A phenylalanine on a helix stands out at this site on the target, a DUF6968 domain-containing protein from Pseudomonadota. Three aromatic rings of the starting antibody Fv gather around it.

Target: MSTEQDDFQVSLERRLKVQRNPDSIVDIIIQIGYPKWTEPDIEARCPVAIRGDLGRVSDIAGIDPIDAMKNALTFVETYLKQKDSQTKVLWPDGESYF

Starting design: VH: QVQLQQPGTDLVKPGASVKLSCKASGYILTAFFFHWVKQRPGQGLEWIGNIFNELTFSNQNEKFKNKATLTVDKSSSTAYMHLSSLTSEDSAVYYCAIDFDGEVYWGQGTTLTVSS VL: DIVMTQSQKFMSTSVGDRVSVTCKASQNIGNELAWYQQKPGQSPKALIYSASNRQSGVPDRFTGSGSGTDFTLTISDVQSEDLTEYFCEQYYKHPFTFGGGTKLEIK

Predicted complex (target, then binder):
């Protein structure tokens, strides 16, 4: 059952941890929705959230649904790489994500 | 240190437009959002929208859809907010802020006065 | 839009005391709640993100708690510089929205 007040239906999700220092490890969840046409044959958009971090991000645009999903994944990777350079991004078992 | 530079004041006439700026410095950082927030005297804070510095992704409060347009010059890490059709209701302090890694840093704000 | 309610506009306290500022969301926002401090004539300063995580440089006397719809900022051992205004913000869903603010005053 969908919950009340849900922002978008989640299609893909990845649970990660962020270690700011040895004693501070927090959970984040990458959520990617379903890409869909917003303007037929011109633009599609894909919802993204990084729960526990940025929260609701953007509906990432592309020239079609596949391109929108690709761009959403590219945004997530770009953001996580920068985060890893400032803190440490980990898999749930504690191994380095990058 | 992260620093956000905003002009301190701007005075404009009703019906005109203005372009407010926010320059981020002090980091070698490219993947972050600029946020814009409005604060009128005696009123709370209103989120106007944000824009991603690295790629052109923006989100905007529907309330400001026809009022504010957000852009960014990623090479200079400078965000801009264009406000159109100004009225006295647009007189406010406009803050920019950036967030990354859960932490948020605010500029000192630009006081915009719309006066006939 | 998610409405963030800070039911107390003003609260009186004394230096050395413990005070709690509350914030209620009109719907479940998980833990995507931030707290900001704003002194007169200054820009906001971030205190708490993700409901309970302290931003770097923020004193230990500031703690955040809660999840879902009910959130609390607690200031222990209140200092004179803490007698100012506090806002909550949700960043779960666009548009992001702020509470109306709570001013702490000397008793």
């Amino acid at each position: 059952m969908s919950t009340e007040q849900d922002d978008f239906q989640v299609s893909l999700e990845r649970r990660l941890k962020v270690q700011r220092n040895p004693d501070s490890i927090v959970d984040i969840i990458i959520q990617i929705g379903y890409p869909k046409w917003t303007e037929p044959d011109i633009e599609a958009r894909c919802p993204v959230a990084i729960r526990g971090d940025l929260g609701r991000v953007s509906d990432i645009a592309g020239i079609d649904p596949i391109d929108a999903m690709k761009n959403a994944l590219t945004f997530v990777e770009t953001y996580l790489k920068q985060k890893d350079s400032q803190t440490k991004v980990l898999w749930p078992d504690g191994e380095s994500y990058f | 240190q992260v620093q956000l530079q905003q002009p301190g004041t701007d005075l404009v006439k009703p019906g005109a437009s203005v372009k407010l700026s926010c320059k981020a410095s002090g980091y070698i950082l490219t993947a972050f959002f600029f946020h814009w927030v409005k604060q009128r005297p005696g009123q709370g804070l209103e989120w106007i929208g944000n824009i991603f510095n690295e790629l052109t992704f923006s989100n905007q409060n529907e309330k400001f859809k026809n009022k504010a347009t957000l852009t960014v010059d990623k090479s200079s890490s400078t965000a801009y907010m264009h406000l159109s059709s100004l009225t006295s209701e647009d007189s406010a302090v406009y803050y920019c802020a950036i967030d990354f890694d859960g932490e948020v840093y605010w500029g000192q704000g630009t006081t915009l006065t719309v006066s006939s | 839009d998610i409405v963030m309610t800070q039911s107390q506009k003003f609260m009186s306290t004394s230096v050395g005391d413990r005070v709690s500022v509350t914030c209620k969301a009109s719907q479940n926002i998980g833990n995507e709640l931030a707290w900001y401090q704003q002194k007169p004539g200054q820009s906001p300063k971030a205190l708490i993100y993700s409901a309970s995580n302290r931003q770097s440089g923020v004193p230990d006397r500031f703690t955040g708690s809660g999840s879902g719809t009910d959130f609390t900022l607690t200031i222990s051992d209140v200092q004179s510089e803490d007698l100012t205004e506090y806002f909550c913000e949700q960043y779960y869903k666009h548009p992001f929205t702020f509470g109306g603010g709570t001013k702490l005053e000397i008793k």

Binder residues are marked HC (heavy chain) or LC (light chain), and unmarked residues belong to the target. Numbering is sequential along each chain. All structures and binding outcomes here are predictions from modelling, not measurements.

The first trial changes LC histidine 94 to leucine in CDR-L3. The histidine lies against Arg56 and hydrogen-bonds to its backbone. Does this swap raise binding?

Prediction: It does, and the variant becomes the running best. Leucine gives up the hydrogen bond but touches both Arg56 and Ser58, suggesting that nonpolar fit is worth more here.

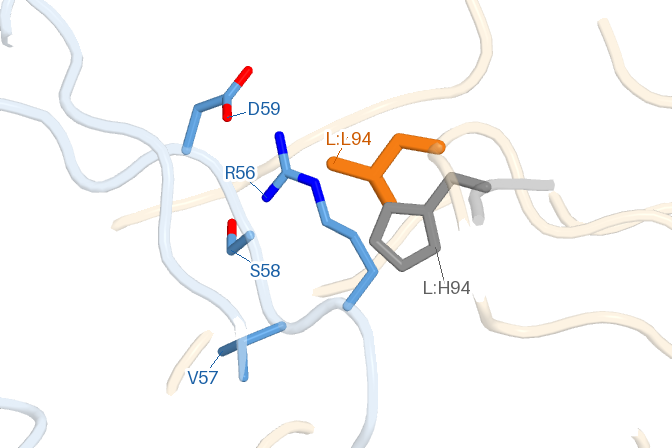
LC histidine 94 to leucine near Arg56 and Ser58, with the old side chain gray, the new one orange and target residues blue. The close-ups each come from a single predicted structure, whose polar contacts are dashed; the text follows the consensus of the predictions, so the two can differ.

Next come HC phenylalanine 52 to tyrosine, against Phe75, and HC glycine 102 to phenylalanine, where CDR-H3 just grazes Arg20. True or false: this variant would outperform the running best?

Prediction: True, and both swaps carry forward. HC Tyr52 stays on Phe75, while HC Phe102 spreads across Val18, Arg20, Val26 and Asp53. Covering that partly hydrophobic patch plausibly helps, though neither swap is tested alone.

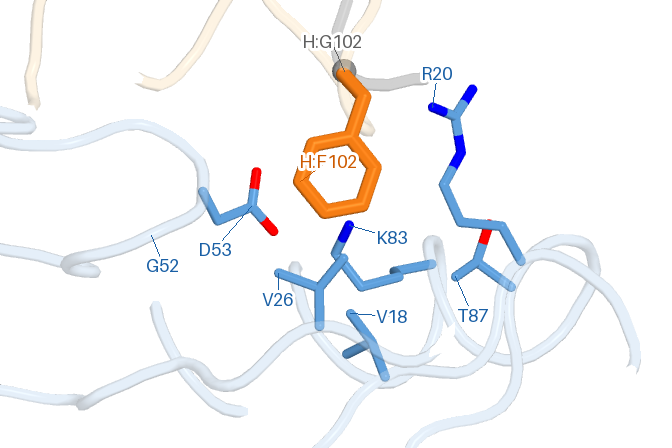
HC glycine 102 to phenylalanine near Val18, Arg20, Val26 and Asp53.

In CDR-H2, HC Tyr52 meets Phe75, and HC Phe57 meets Ile60 and Ala61. What's the likely effect of HC tyrosine 52 to phenylalanine with HC phenylalanine 57 to proline?

Prediction: Likely a loss in binding. HC Phe52 still touches Phe75, but the proline exchanges Ile60 for Arg45. Removing a broad ring or constraining the loop may be costly, as may the missing hydroxyl.

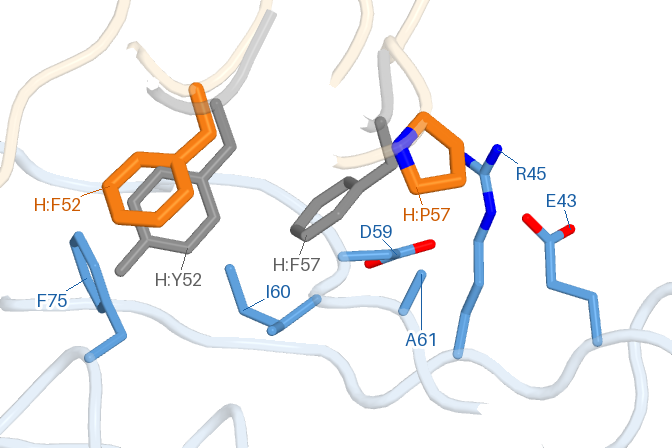
HC phenylalanine 57 to proline and HC tyrosine 52 to phenylalanine near Arg45, Ile60, Ala61 and Phe75.

LC Glu32 in CDR-L1 forms a salt bridge with Arg51, rests against it and Gly55, and hydrogen-bonds to the Gly52 backbone. Does LC glutamate 32 to aspartate raise binding?

Prediction: It doesn't; binding is flat, and the running best stands. The shorter acid retains only the salt bridge, so charge may matter more than reach.

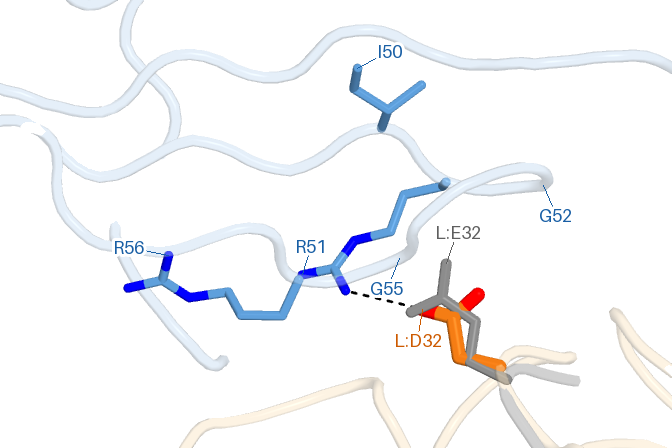
LC glutamate 32 to aspartate near Arg51, Gly52 and Gly55.

HC Ala31 in CDR-H1 nestles against Phe75, Thr78 and Tyr79, with its backbone hydrogen-bonded to Gln82. True or false: HC alanine 31 to glycine would beat the running best?

Prediction: False, it would underperform. The backbone bond survives, but the packing disappears. Alanine's methyl group probably fills a small space against the helix that glycine leaves empty.

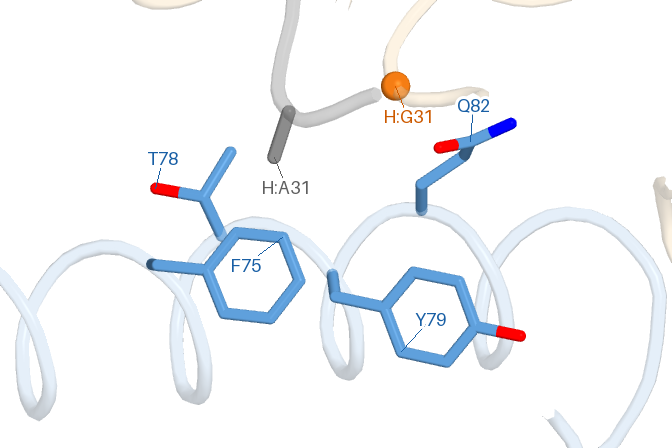
HC alanine 31 to glycine near Phe75, Thr78, Tyr79 and Gln82.

HC Phe33 in CDR-H1 contacts Val57, Ser58, Ile60 and Phe75, while HC Leu55 in CDR-H2 contacts Asn71. What should follow from HC phenylalanine 33 to tyrosine with HC leucine 55 to tyrosine?

Prediction: Likely weaker binding. HC Tyr33 loses Ile60, and HC Tyr55 leaves Asn71 and only brushes Ala61. A hydroxyl may sit poorly among hydrophobic neighbors, but either swap could be responsible.

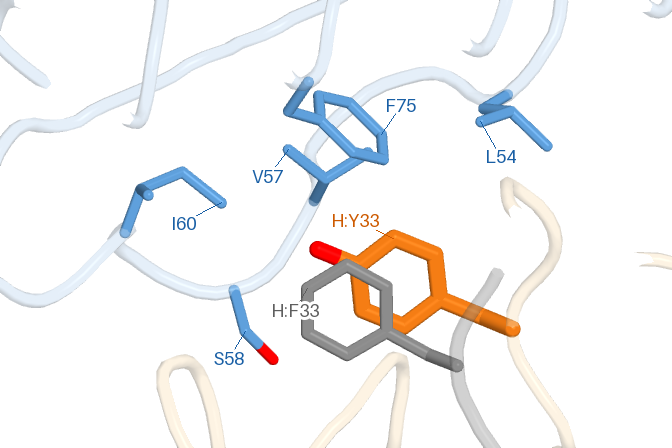
HC phenylalanine 33 to tyrosine near Val57, Ser58, Ile60 and Phe75.

HC Tyr52 leans on Phe75, and HC Phe102 covers Val18, Arg20, Val26 and Asp53. Does HC tyrosine 52 to valine with HC phenylalanine 102 to glutamate raise binding?

Prediction: It doesn't; it lowers it. Valine still reaches Phe75. Glutamate forms salt bridges with Arg20 and Lys83, but leaves both target valines and sits near the negative Asp53. Repulsion and lost packing may outweigh the new bridges, and the smaller HC Val52 may contribute.

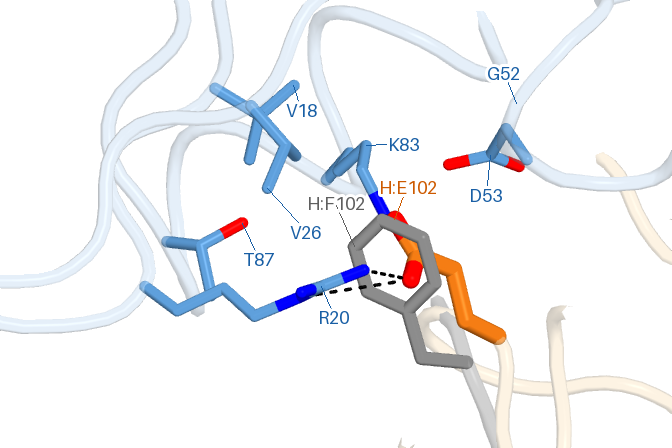
HC phenylalanine 102 to glutamate near Val18, Arg20, Val26, Asp53 and Lys83.

The framework residue LC Tyr49 hydrogen-bonds to Arg20. True or false: LC tyrosine 49 to phenylalanine would outperform the running best?

Prediction: False, the two would roughly tie, so tyrosine stays. The new ring lies against Arg20 and Val26, perhaps making up for the lost bond.

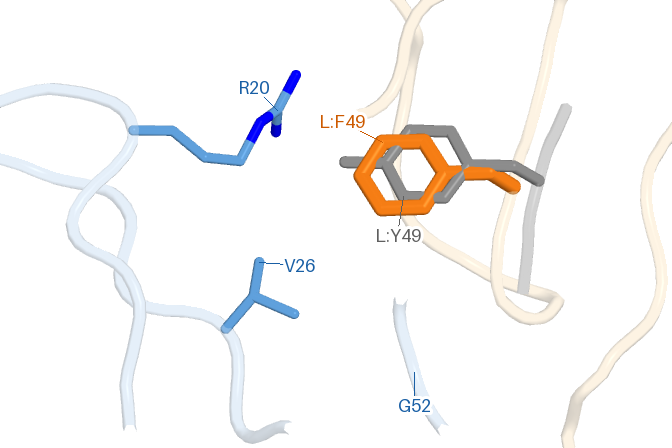
LC tyrosine 49 to phenylalanine near Arg20, Val26 and Gly52.

HC Leu29 in CDR-H1 scarcely reaches Gln82, while LC Glu32 engages Arg51, Gly52 and Gly55. What's the likely effect of HC leucine 29 to asparagine with LC glutamate 32 to aspartate?

Prediction: Likely a gain in binding, and both swaps join the running best. HC Asn29 meets Gln86, LC Asp32 keeps the Arg51 salt bridge, and the binder shifts on the target. Since the aspartate alone changes little, the gain probably comes from the asparagine or the combination. A polar amide may suit this glutamine-bearing helix, though the shift blurs the cause.

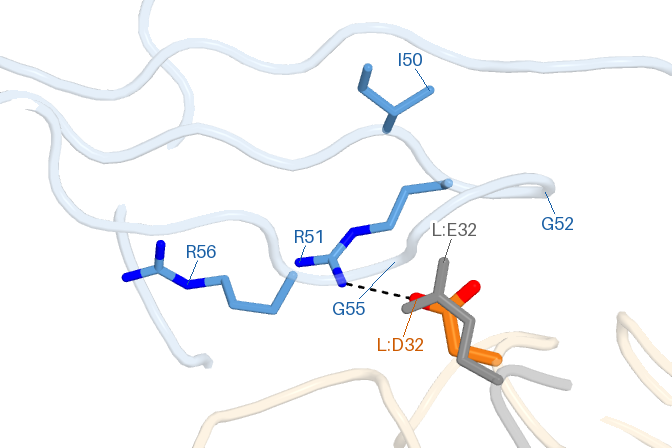
LC glutamate 32 to aspartate beside Arg51, Gly52, Gly55 and Arg56.

HC Ser58 in CDR-H2 makes only glancing contact with the target's own Ser58. Does HC serine 58 to aspartate improve binding?

Prediction: It doesn't; binding falls. The aspartate finds no lasting partner on the target, and the contacts do not explain the loss.

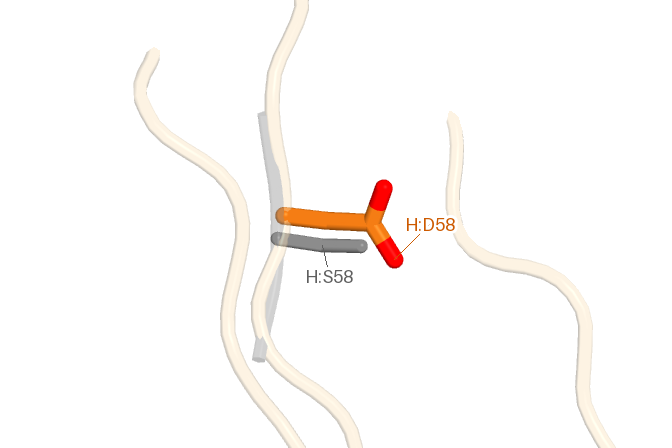
HC serine 58 to aspartate, with no target residue close enough to draw.

In CDR-L3, LC Leu94 and LC Phe96 both press against Arg56. True or false: LC leucine 94 to valine with LC phenylalanine 96 to leucine would surpass the running best?

Prediction: False, it would fall far short. LC Val94 only skims Arg56 and Ser58, and LC Leu96 has no stable contact. Arginine offers a long chain and a flat end for packing, which these smaller residues seem unable to cover.

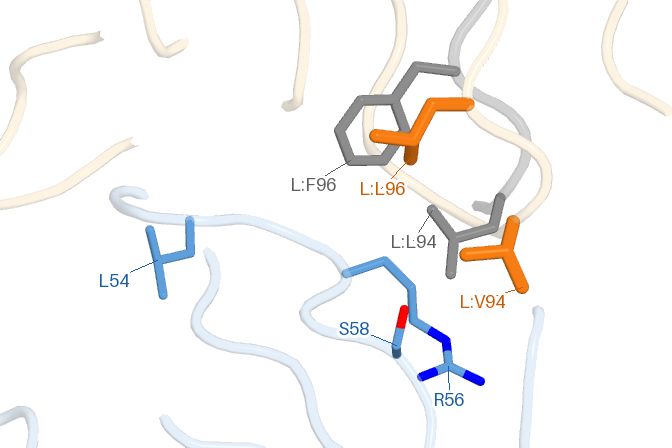
LC leucine 94 to valine and LC phenylalanine 96 to leucine near Leu54, Arg56 and Ser58.

HC Glu103 in CDR-H3 forms a salt bridge with Arg20, and LC Gln27 in CDR-L1 touches Gln5 and hydrogen-bonds to its backbone. What would you expect from HC glutamate 103 to asparagine with LC glutamine 27 to asparagine?

Prediction: Likely no real change, and neither is kept. The salt bridge goes, LC Asn27 moves to Asp6, and LC Lys93 bonds to the Asp6 backbone. The old contacts may be dispensable, or the new ones may compensate.

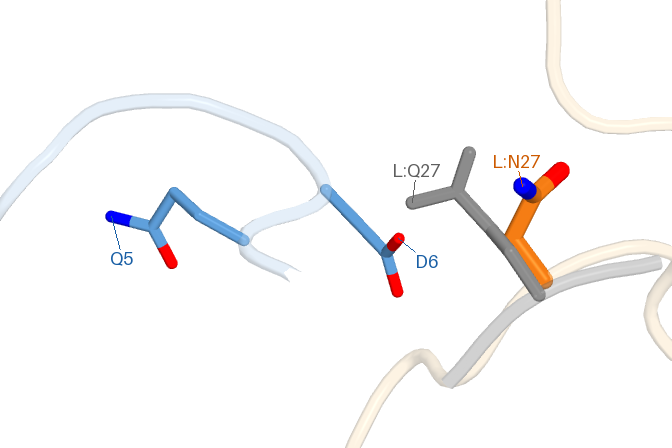
LC glutamine 27 to asparagine near Gln5 and Asp6.

HC Phe102 now spans Val18, Arg20, Val26, Ile28 and Asp53, while LC Phe96 rests on Arg56. Does HC phenylalanine 102 to valine with LC phenylalanine 96 to leucine raise binding?

Prediction: It doesn't; it lowers it sharply. Valine retains only Arg20, leucine has no steady partner, and the binder moves. Hydrophobic character without enough reach appears insufficient, although each swap's share is unknown.

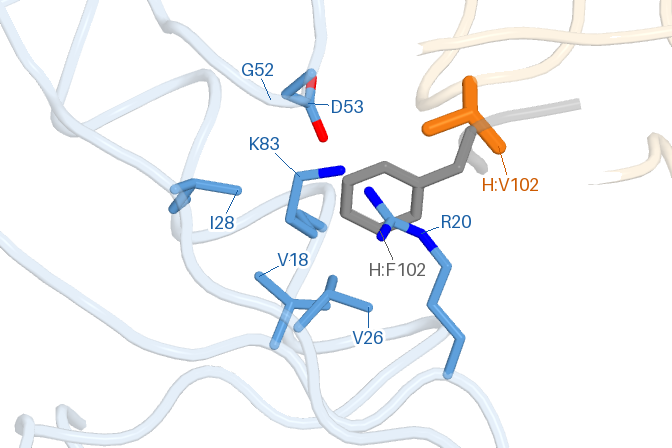
HC phenylalanine 102 to valine near Val18, Arg20, Val26, Ile28 and Asp53.

In CDR-L3, LC Tyr92 touches Asp7 and Arg51, its backbone hydrogen-bonding to the arginine, and LC Lys93 touches Asp7. True or false: LC tyrosine 92 to serine with LC lysine 93 to glutamine would outperform the running best?

Prediction: False, they would be about level, so the running best stays. Serine keeps the backbone bond and adds another hydrogen bond to Arg51, possibly offsetting the lost ring. Glutamine still meets Asp7.

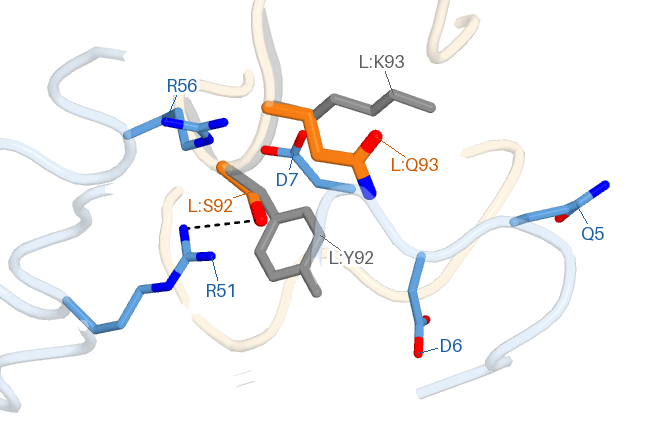
LC tyrosine 92 to serine and LC lysine 93 to glutamine near Asp7, Arg51 and Arg56.

HC Tyr52 sits on Phe75, and HC Phe102 on the patch around Val18, Val26 and Ile28. What's the likely effect of HC tyrosine 52 to tryptophan with HC phenylalanine 102 to glycine?

Prediction: Likely a large loss in binding. Tryptophan reaches Ile60 as well as Phe75, but glycine merely grazes Asp53 and Tyr79, and the binder repositions. Uncovering the patch is a plausible cause, though tryptophan's bulk could also interfere.

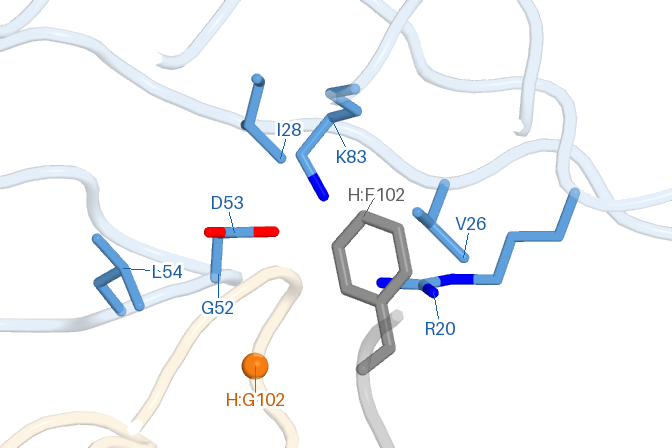
HC phenylalanine 102 to glycine near Arg20, Val26, Ile28 and Asp53.

The best design overall comes from the ninth trial and carries HC Asn29, HC Tyr52, HC Phe102, LC Asp32 and LC Leu94. It is predicted to bind far better than the start, with a confidently modelled interface.

Final design: VH: QVQLQQPGTDLVKPGASVKLSCKASGYINTAFFFHWVKQRPGQGLEWIGNIYNELTFSNQNEKFKNKATLTVDKSSSTAYMHLSSLTSEDSAVYYCAIDFDFEVYWGQGTTLTVSS VL: DIVMTQSQKFMSTSVGDRVSVTCKASQNIGNDLAWYQQKPGQSPKALIYSASNRQSGVPDRFTGSGSGTDFTLTISDVQSEDLTEYFCEQYYKLPFTFGGGTKLEIK

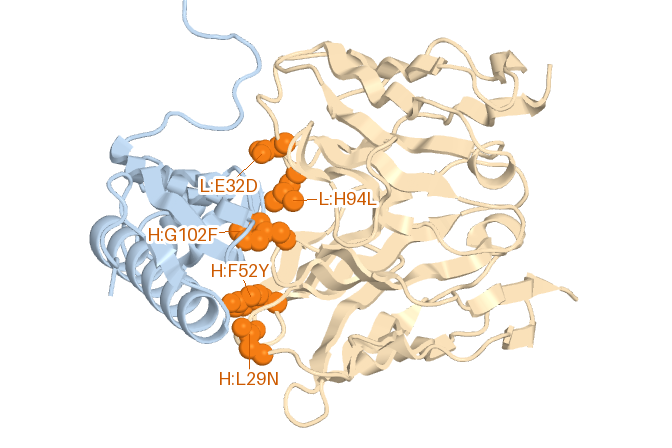
The final complex, with the target pale blue, the binder pale orange and side chains that differ from the start as orange spheres.

Against this target, the predictions favor packing in three areas. The patch around Val18, Val26 and Ile28 suits an aromatic ring at HC 102. Arg56 suits sizable nonpolar side chains, here LC Leu94 and LC Phe96. The Phe75 helix and neighboring strand suit HC Ala31 and rings at HC 33, HC 52 and HC 57. Around these areas, the predictions favor a polar HC Asn29 near Gln86 and accept either acid at LC 32 opposite Arg51.

Much of this rests on paired swaps, so individual contributions remain uncertain. Still, the predictions argue against shrinking the main packing residues, placing acids at HC 58 or HC 102, putting proline at HC 57, or combining tyrosines at HC 33 and HC 55.